User: How does this starting minibinder sit on its target, a PadR-like transcriptional regulator from Actinomycetes?

Target: MVGDAARDDRETLLLRGTLDLVVLALLRTPNHAYGVVQDLQEAGFAQTGYGSVYPLVTRLRRQGLLAQESRPSPSGPARNVLRLTPAGSAALREWEARWRHHNARIESVLERTTSGAVTERKAHV

Starting design: SEKEAKKLRDNLIKAAEDLIKKFKGDGKVVKALKELKKLLKKSKDMDKQFEAVDKQLKVLNKSAKSGSSKHKSNVHIVKVRMMNVIFPNPND

This is the structural model for those sequences.
């Protein structure tokens, strides 16, 4: 229980910095919110749902990075579809570049300290 | 906020009630929407409301895979209506 709560907090911290990027990337193809949630879950963000997506989309729309429009549907009622604005496309490019740069630094540290262990430091076995 | 969560809950319940009347001939749709209403009435915050919607839409998606063309169409309409309540277009 305490371990579960601590794990949830840590996972939440990691996700905060990446969900905006992932949602913007998924919306390179316009889609409704149901589709965004499905895409997130299929990509391995299985614990995401409308609770994660609702405040994120609301914030990104307020910042002018997403627009929502009603699109007709030939087989049912019109859908509220999300898409990137020009500012959203620019933010996606910038945030992706920063994430790739940051991730490369993290991967370098993780690789150096776990998989390429210095010969003398693993003598415990 | 509490005020936003109450407004969303009330709007989702109202949409579910309208859809129950609209699709009274579709027992699976009616059953899922009645369960949705029950969960929404117990909900204390938006996270629980979203969880309830997601759960019942997944139930309906499963039933639509093996359902009639009419049932599939009804499920599609339910999904769109619920999404439009959660993400309304302010210009509509």
């Amino acid at each position: 229980m305490v371990g579960d709560a601590a794990r949830d907090d840590r996972e939440t911290l990691l996700l905060r910095g990446t969900l905006d990027l992932v949602v913007l990337a998924l919306l390179r193809t316009p889609n409704h919110a149901y589709g965004v949630v499905q895409d997130l879950q299929e990509a391995g963000f299985a614990q995401t749902g409308y609770g994660s997506v609702y405040p994120l989309v609301t914030r990104l729309r307020r910042q002018g990075l997403l627009a929502q429009e009603s699109r007709p549907s030939p087989s049912g009622p019109a859908r509220n579809v999300l898409r990137l604005t020009p500012a959203g496309s620019a933010a996606l490019r910038e945030w992706e570049a920063r994430w790739r740069h940051h991730n490369a630094r993290i991967e370098s540290v993780l690789e150096r300290t776990t998989s390429g262990a210095v010969t003398e430091r693993k003598a415990h076995v | 906020s509490e005020k936003e969560a109450k407004k969303l809950r009330d709007n989702l319940i109202k949409a579910a009630e309208d859809l129950i009347k609209k699709f009274k001939g579709d027992g699976k749709v009616v059953k899922a929407l009645k369960e949705l209403k029950k969960l929404l009435k117990k909900s204390k915050d938006m996270d629980k409301q979203f969880e309830a919607v997601d759960k019942q839409l997944k139930v309906l998606n499963k039933s639509a895979k093996s359902g009639s063309s009419k049932h599939k169409s009804n499920v599609h309409i339910v999904k769109v209506r619920m999404m439009n309540v959660i993400f309304p277009n302010p210009n509509d």

Advisor: The structures and outcomes here are all computed, and none has been checked by experiment. The binder's third helix lays M46, F50 and D54 against the target's Y50, G51 and Y54. Its fourth helix reaches target Y34 and the stretch from P77 to N80. In the tail, binder F87 rests on target A33, Y54 and V57, while the backbone hydrogen-bonds to target Q68 and N80.

User: What happens with I77L and I86T?

Advisor: The pair is predicted to be harmful, so the start remains the running best. Binder I77 originally packs against target P77, and I86 against target Y54, but the variant has no reliable pose. Threonine may offer that aromatic ring too little nonpolar surface, though either edit could be responsible.

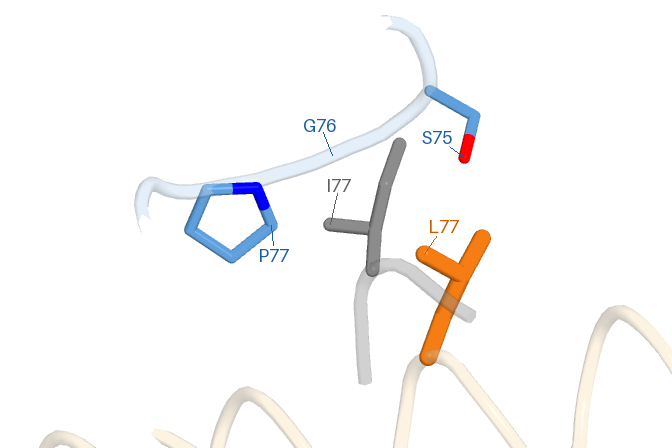
I77L near target S75, G76 and P77, with the old side chain gray, the new one orange and target residues blue. These views use one predicted model apiece and draw its polar contacts as dashes; the text counts only contacts that most of the models share.

User: And I77E with P90D?

Advisor: These edits are predicted to be helpful, and both enter the running best. Glutamate keeps the fourth helix's contact with target P77. In the tail, proline only grazes target R61, whereas aspartate forms a salt bridge with it. Binder V53 also gains packing on target Y50, and M83 on target A33. The charge pairing is a plausible cause, but it isn't tested alone.

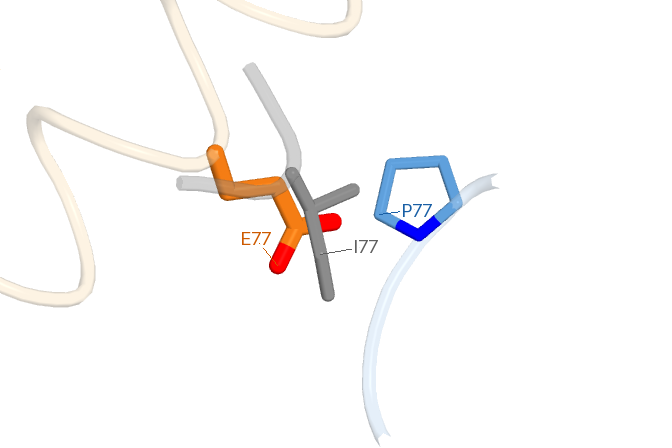
I77E beside target P77.

User: How about N84V and F87N?

Advisor: The prediction is that they are very harmful, with no dependable pose left. Binder N84 hydrogen-bonds to the backbone of target A78, which valine's side chain cannot do. F87 covers target A33, Y54 and V57, a nonpolar patch poorly suited to a small amide. Either loss could explain the result.

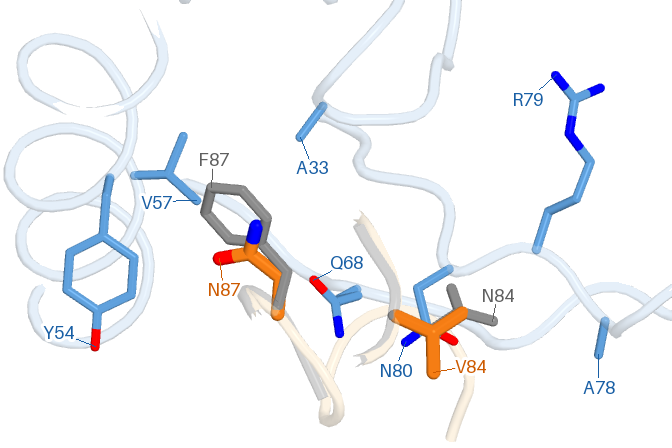
F87N and N84V, laid onto the earlier pose, with target A33, Y54, V57, Q68, A78, R79 and N80.

User: What do E77F and N84K do?

Advisor: Together they are predicted to be harmful. Phenylalanine touches target G76 as well as P77, and lysine retains the hydrogen bond to the target's A78 backbone. However, binder R81 loses its packing on target P77. The larger side chains may shift the fourth helix against this loop.

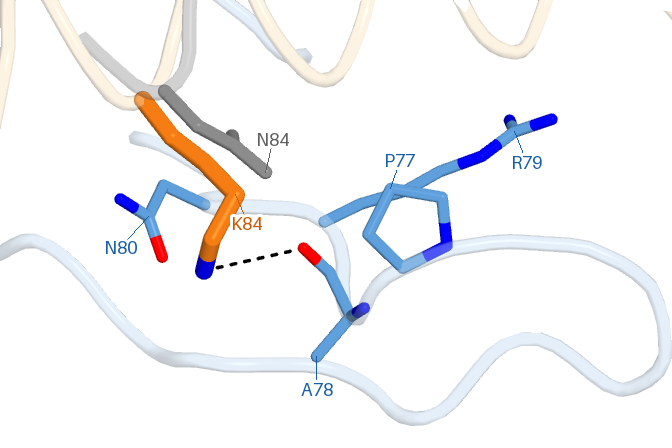
N84K with target P77, A78, R79 and N80.

User: What about F50L with G67S?

Advisor: This variant's edits are predicted to be harmful. Leucine on the third helix meets the same target residues as phenylalanine, Y50, G51 and Y54, and binder K79 gains a hydrogen bond to target Y34. Binder loop position 67 has no lasting target contact either way. The contacts don't explain the decline, though leucine may fit the tyrosines less well than a flat ring.

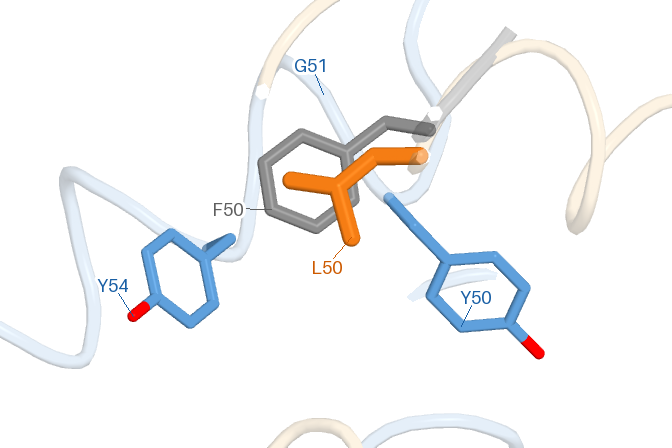
F50L against target Y50, G51 and Y54.

User: Suppose the edits are E77I and N89L.

Advisor: They are predicted to be harmless, with no clear gain, so neither is kept. Isoleucine touches target G76 and P77. In the tail, leucine trades a hydrogen bond to target N80 for packing on target Q68, E69, S70 and N80. Other contacts appear, including a hydrogen bond from binder N61 to target Y34, while binder R81 leaves target P77. Gains and losses may cancel, and glutamate at binder position 77 appears dispensable.

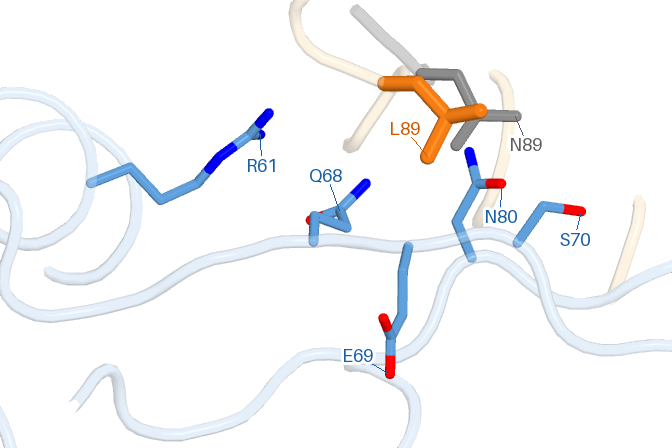
N89L with target R61, Q68, E69, S70 and N80.

User: How do F50Y and V53R fare?

Advisor: They are predicted to be severely harmful, and the pose becomes uncertain. In the running best, binder F50 and V53 both pack against target Y50. Adding a hydroxyl and a long, charged side chain could crowd this patch or bury polar groups without partners.

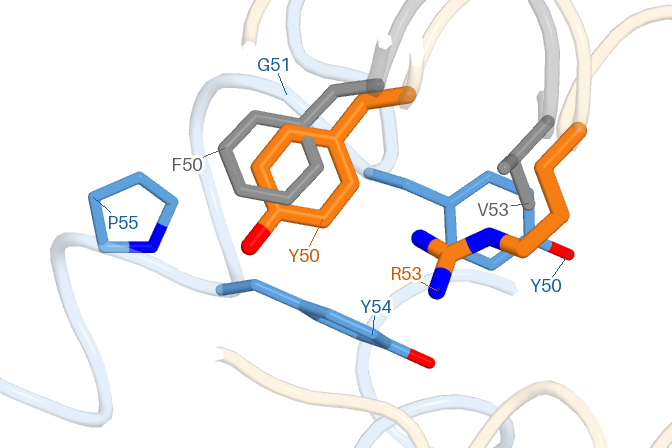
F50Y and V53R with target Y50, G51, Y54 and P55.

User: And F50L paired with R81Y?

Advisor: That combination is predicted to be harmful. Leucine keeps phenylalanine's target neighbors, and tyrosine packs on target P77 as arginine does, but binder V53 loses target Y50. Both variants containing F50L fall behind, which suggests that the ring matters, although neither isolates it.

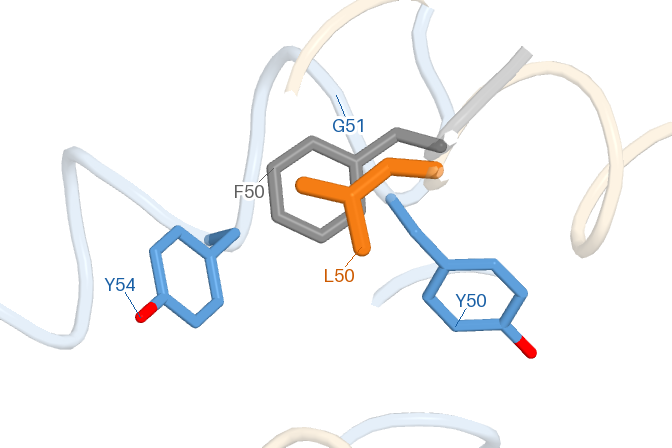
F50L beside target Y50, G51 and Y54.

User: What comes of F50Y with V80A?

Advisor: A strongly harmful effect is predicted, without a trustworthy pose. Alanine trims binder V80, which otherwise packs on target P77 and R79. Tyrosine again adds a hydroxyl to the ring lying against target Y50, G51 and Y54. Its recurrence casts suspicion on F50Y, but the smaller side chain at position 80 could contribute.

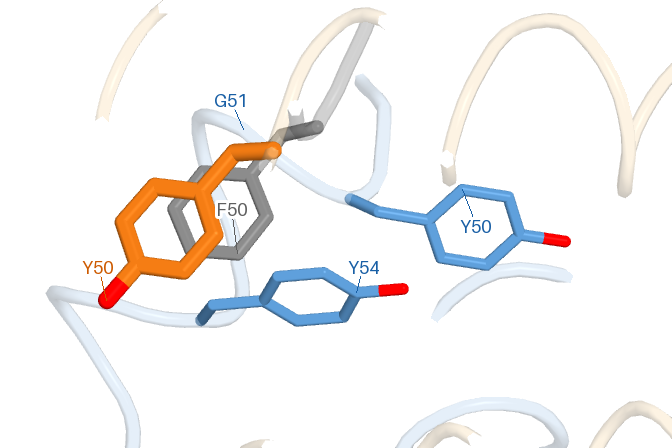
F50Y with target Y50, G51 and Y54.

User: What about M46I and K58E on the third helix?

Advisor: These are predicted to be harmful. Binder M46 reaches target Y54, while the shorter, branched isoleucine makes no stable contact. K58 only brushes target Q41 and A46, and glutamate loses even that. The missing packing on the tyrosine seems the likelier cause.

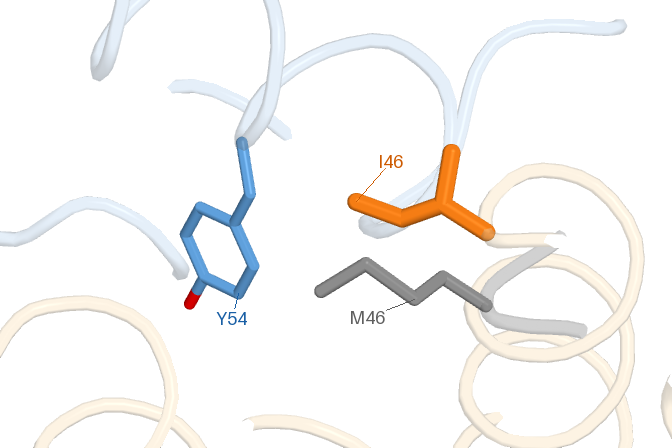
M46I near target Y54.

User: And L57K with K58L?

Advisor: The swap is predicted to be harmful. Binder L57 packs on target Y50, whereas lysine lies against target Y34, and leucine at position 58 makes no persistent contact. Binder F87 picks up target Y50, but V80 loses target R79. Putting a charge into the nonpolar packing beside the tyrosines may be the cost.

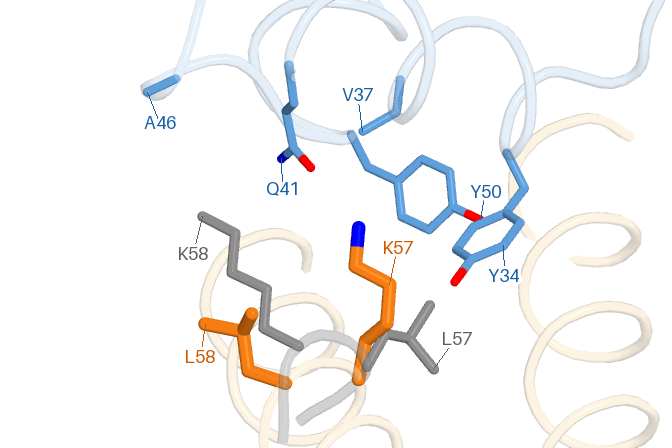
L57K and K58L with target Y34, V37, Q41, A46 and Y50.

User: How does the design take F50W and K79S?

Advisor: They are predicted to be highly harmful, leaving no convincing pose. Tryptophan may be too bulky for phenylalanine's place against target Y50, G51 and Y54. Serine also removes the long carbon chain that binder K79 lays on target Y34, so the blame cannot be divided.

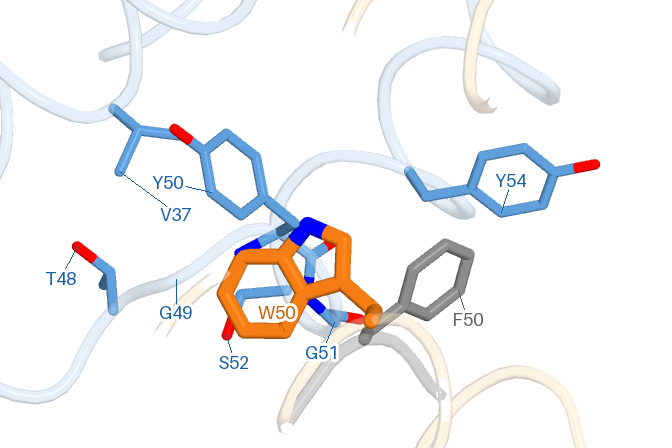
F50W, laid onto the earlier pose, with target V37, T48, G49, Y50, G51, S52 and Y54.

User: What happens with K48D and M83S?

Advisor: This pair is predicted to be very helpful, and it joins I77E and P90D in the running best. On the fourth helix, methionine packs against target A33, Y34 and Y50, whereas serine hydrogen-bonds to the target's Y34 backbone and to Y50. Binder D54 gains packing on target G49 and a hydrogen bond to the target's Y50 backbone. Binder N61 bonds to target Y34, though V80 loses target P77.

A smaller, polar side chain may let the helices settle closer. Binder position 48 has no consistent target contact before or after, so M83S is the likelier driver, but an indirect effect of K48D remains possible.

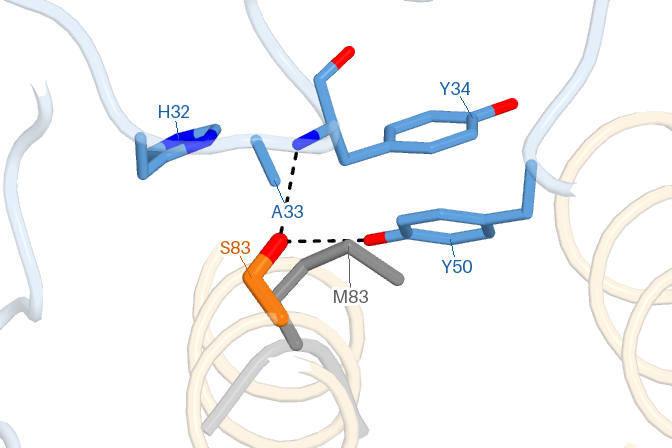
M83S with target H32, A33, Y34 and Y50.

User: What do S83N and P88K do to that design?

Advisor: They are predicted to be harmless, leaving it about level, and are not carried forward. Asparagine preserves serine's hydrogen bonds and adds packing on target H32. Lysine keeps the tail's backbone bond to target Q68, which needs no particular side chain. Binder V80 regains target P77, while N84 loses its packing on target N80. Position 83 thus seems to accept either small polar residue.

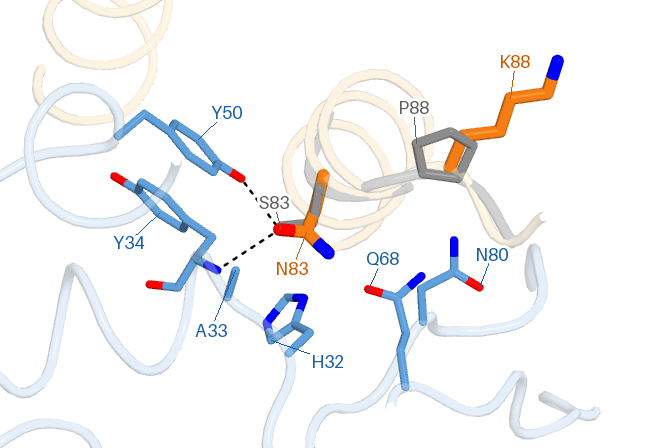
S83N and P88K with target H32, A33, Y34, Y50, Q68 and N80.

User: How about N84Y with I86W?

Advisor: The edits are predicted to be very harmful, and no credible pose emerges. Binder N84 hydrogen-bonds to the target backbone at A78 and N80, while I86 fits against target Y50 and Y54. Large rings probably overfill these spaces, and tyrosine gives up the amide that makes those bonds.

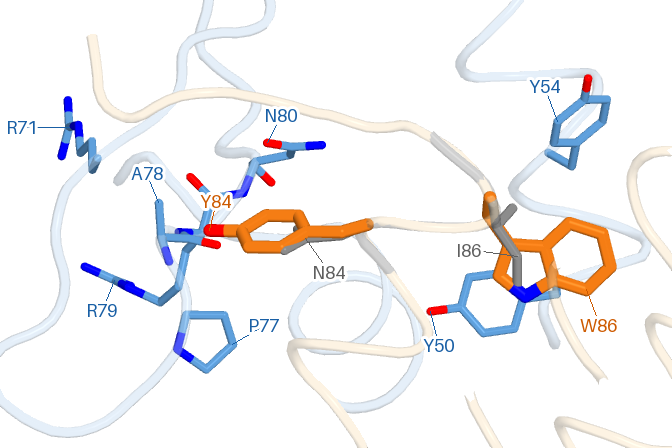
N84Y and I86W, laid onto the earlier pose, with target Y50, Y54, R71, P77, A78, R79 and N80.

User: And H76F with P88M?

Advisor: Together they are predicted to be strongly harmful. Binder H76 skims target H32, and phenylalanine instead skims target R79. Methionine packs on target N80, but the backbone bond to target Q68 disappears. Binder S83 loses its bond to target Y50, N84 loses packing on target N80, and V80 trades target R79 for P77. The fourth helix and tail seem to shift. Since lysine at position 88 is tolerated, losing proline alone is an unlikely explanation.

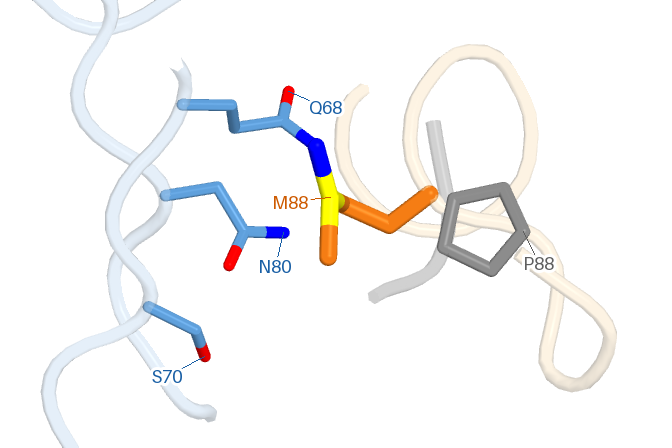
P88M with target Q68, S70 and N80.

User: Which design is best overall?

Advisor: The one carrying K48D, I77E, M83S and P90D, which is predicted to be far better than the start and has a confidently modelled interface. The salt bridge from binder D90 to target R61 is not among its steady contacts.

Final design: SEKEAKKLRDNLIKAAEDLIKKFKGDGKVVKALKELKKLLKKSKDMDDQFEAVDKQLKVLNKSAKSGSSKHKSNVHEVKVRMSNVIFPNDND

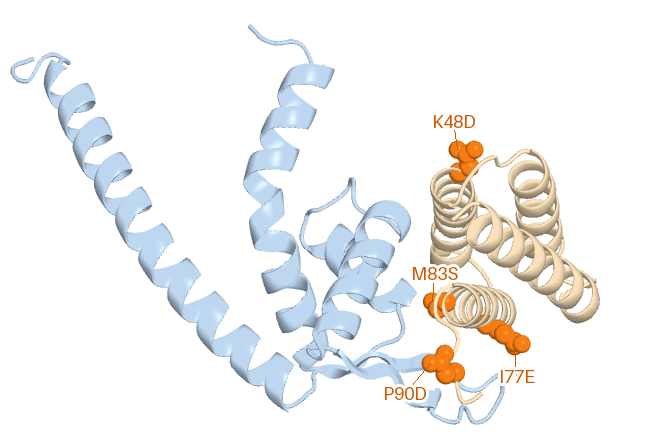
The final complex, with the target pale blue, the binder pale orange and side chains that differ from the start as orange spheres.

User: So what does this target want from a binder?

Advisor: The predictions favor close nonpolar packing around target Y50 and Y54, supplied by binder M46, F50, V53, I86 and F87, with L57 and K79 against target Y34. Beside this, they favor serine or asparagine at binder position 83, hydrogen-bonding to target Y34 and Y50, with support from binder D54 and N61. Binder N84 suits the target backbone at A78 and N80, and the tail's backbone should stay bonded to target Q68 and N80. Binder positions 77 and 89 appear more flexible.

Because the edits come in pairs, the warnings are inferences. The predictions argue against replacing the binder's phenylalanines, shortening M46, V80 or K79, putting charges at 53 or 57, or adding large rings at 84 and 86. They favor side chains that fit snugly and leave the neighboring hydrogen bonds intact.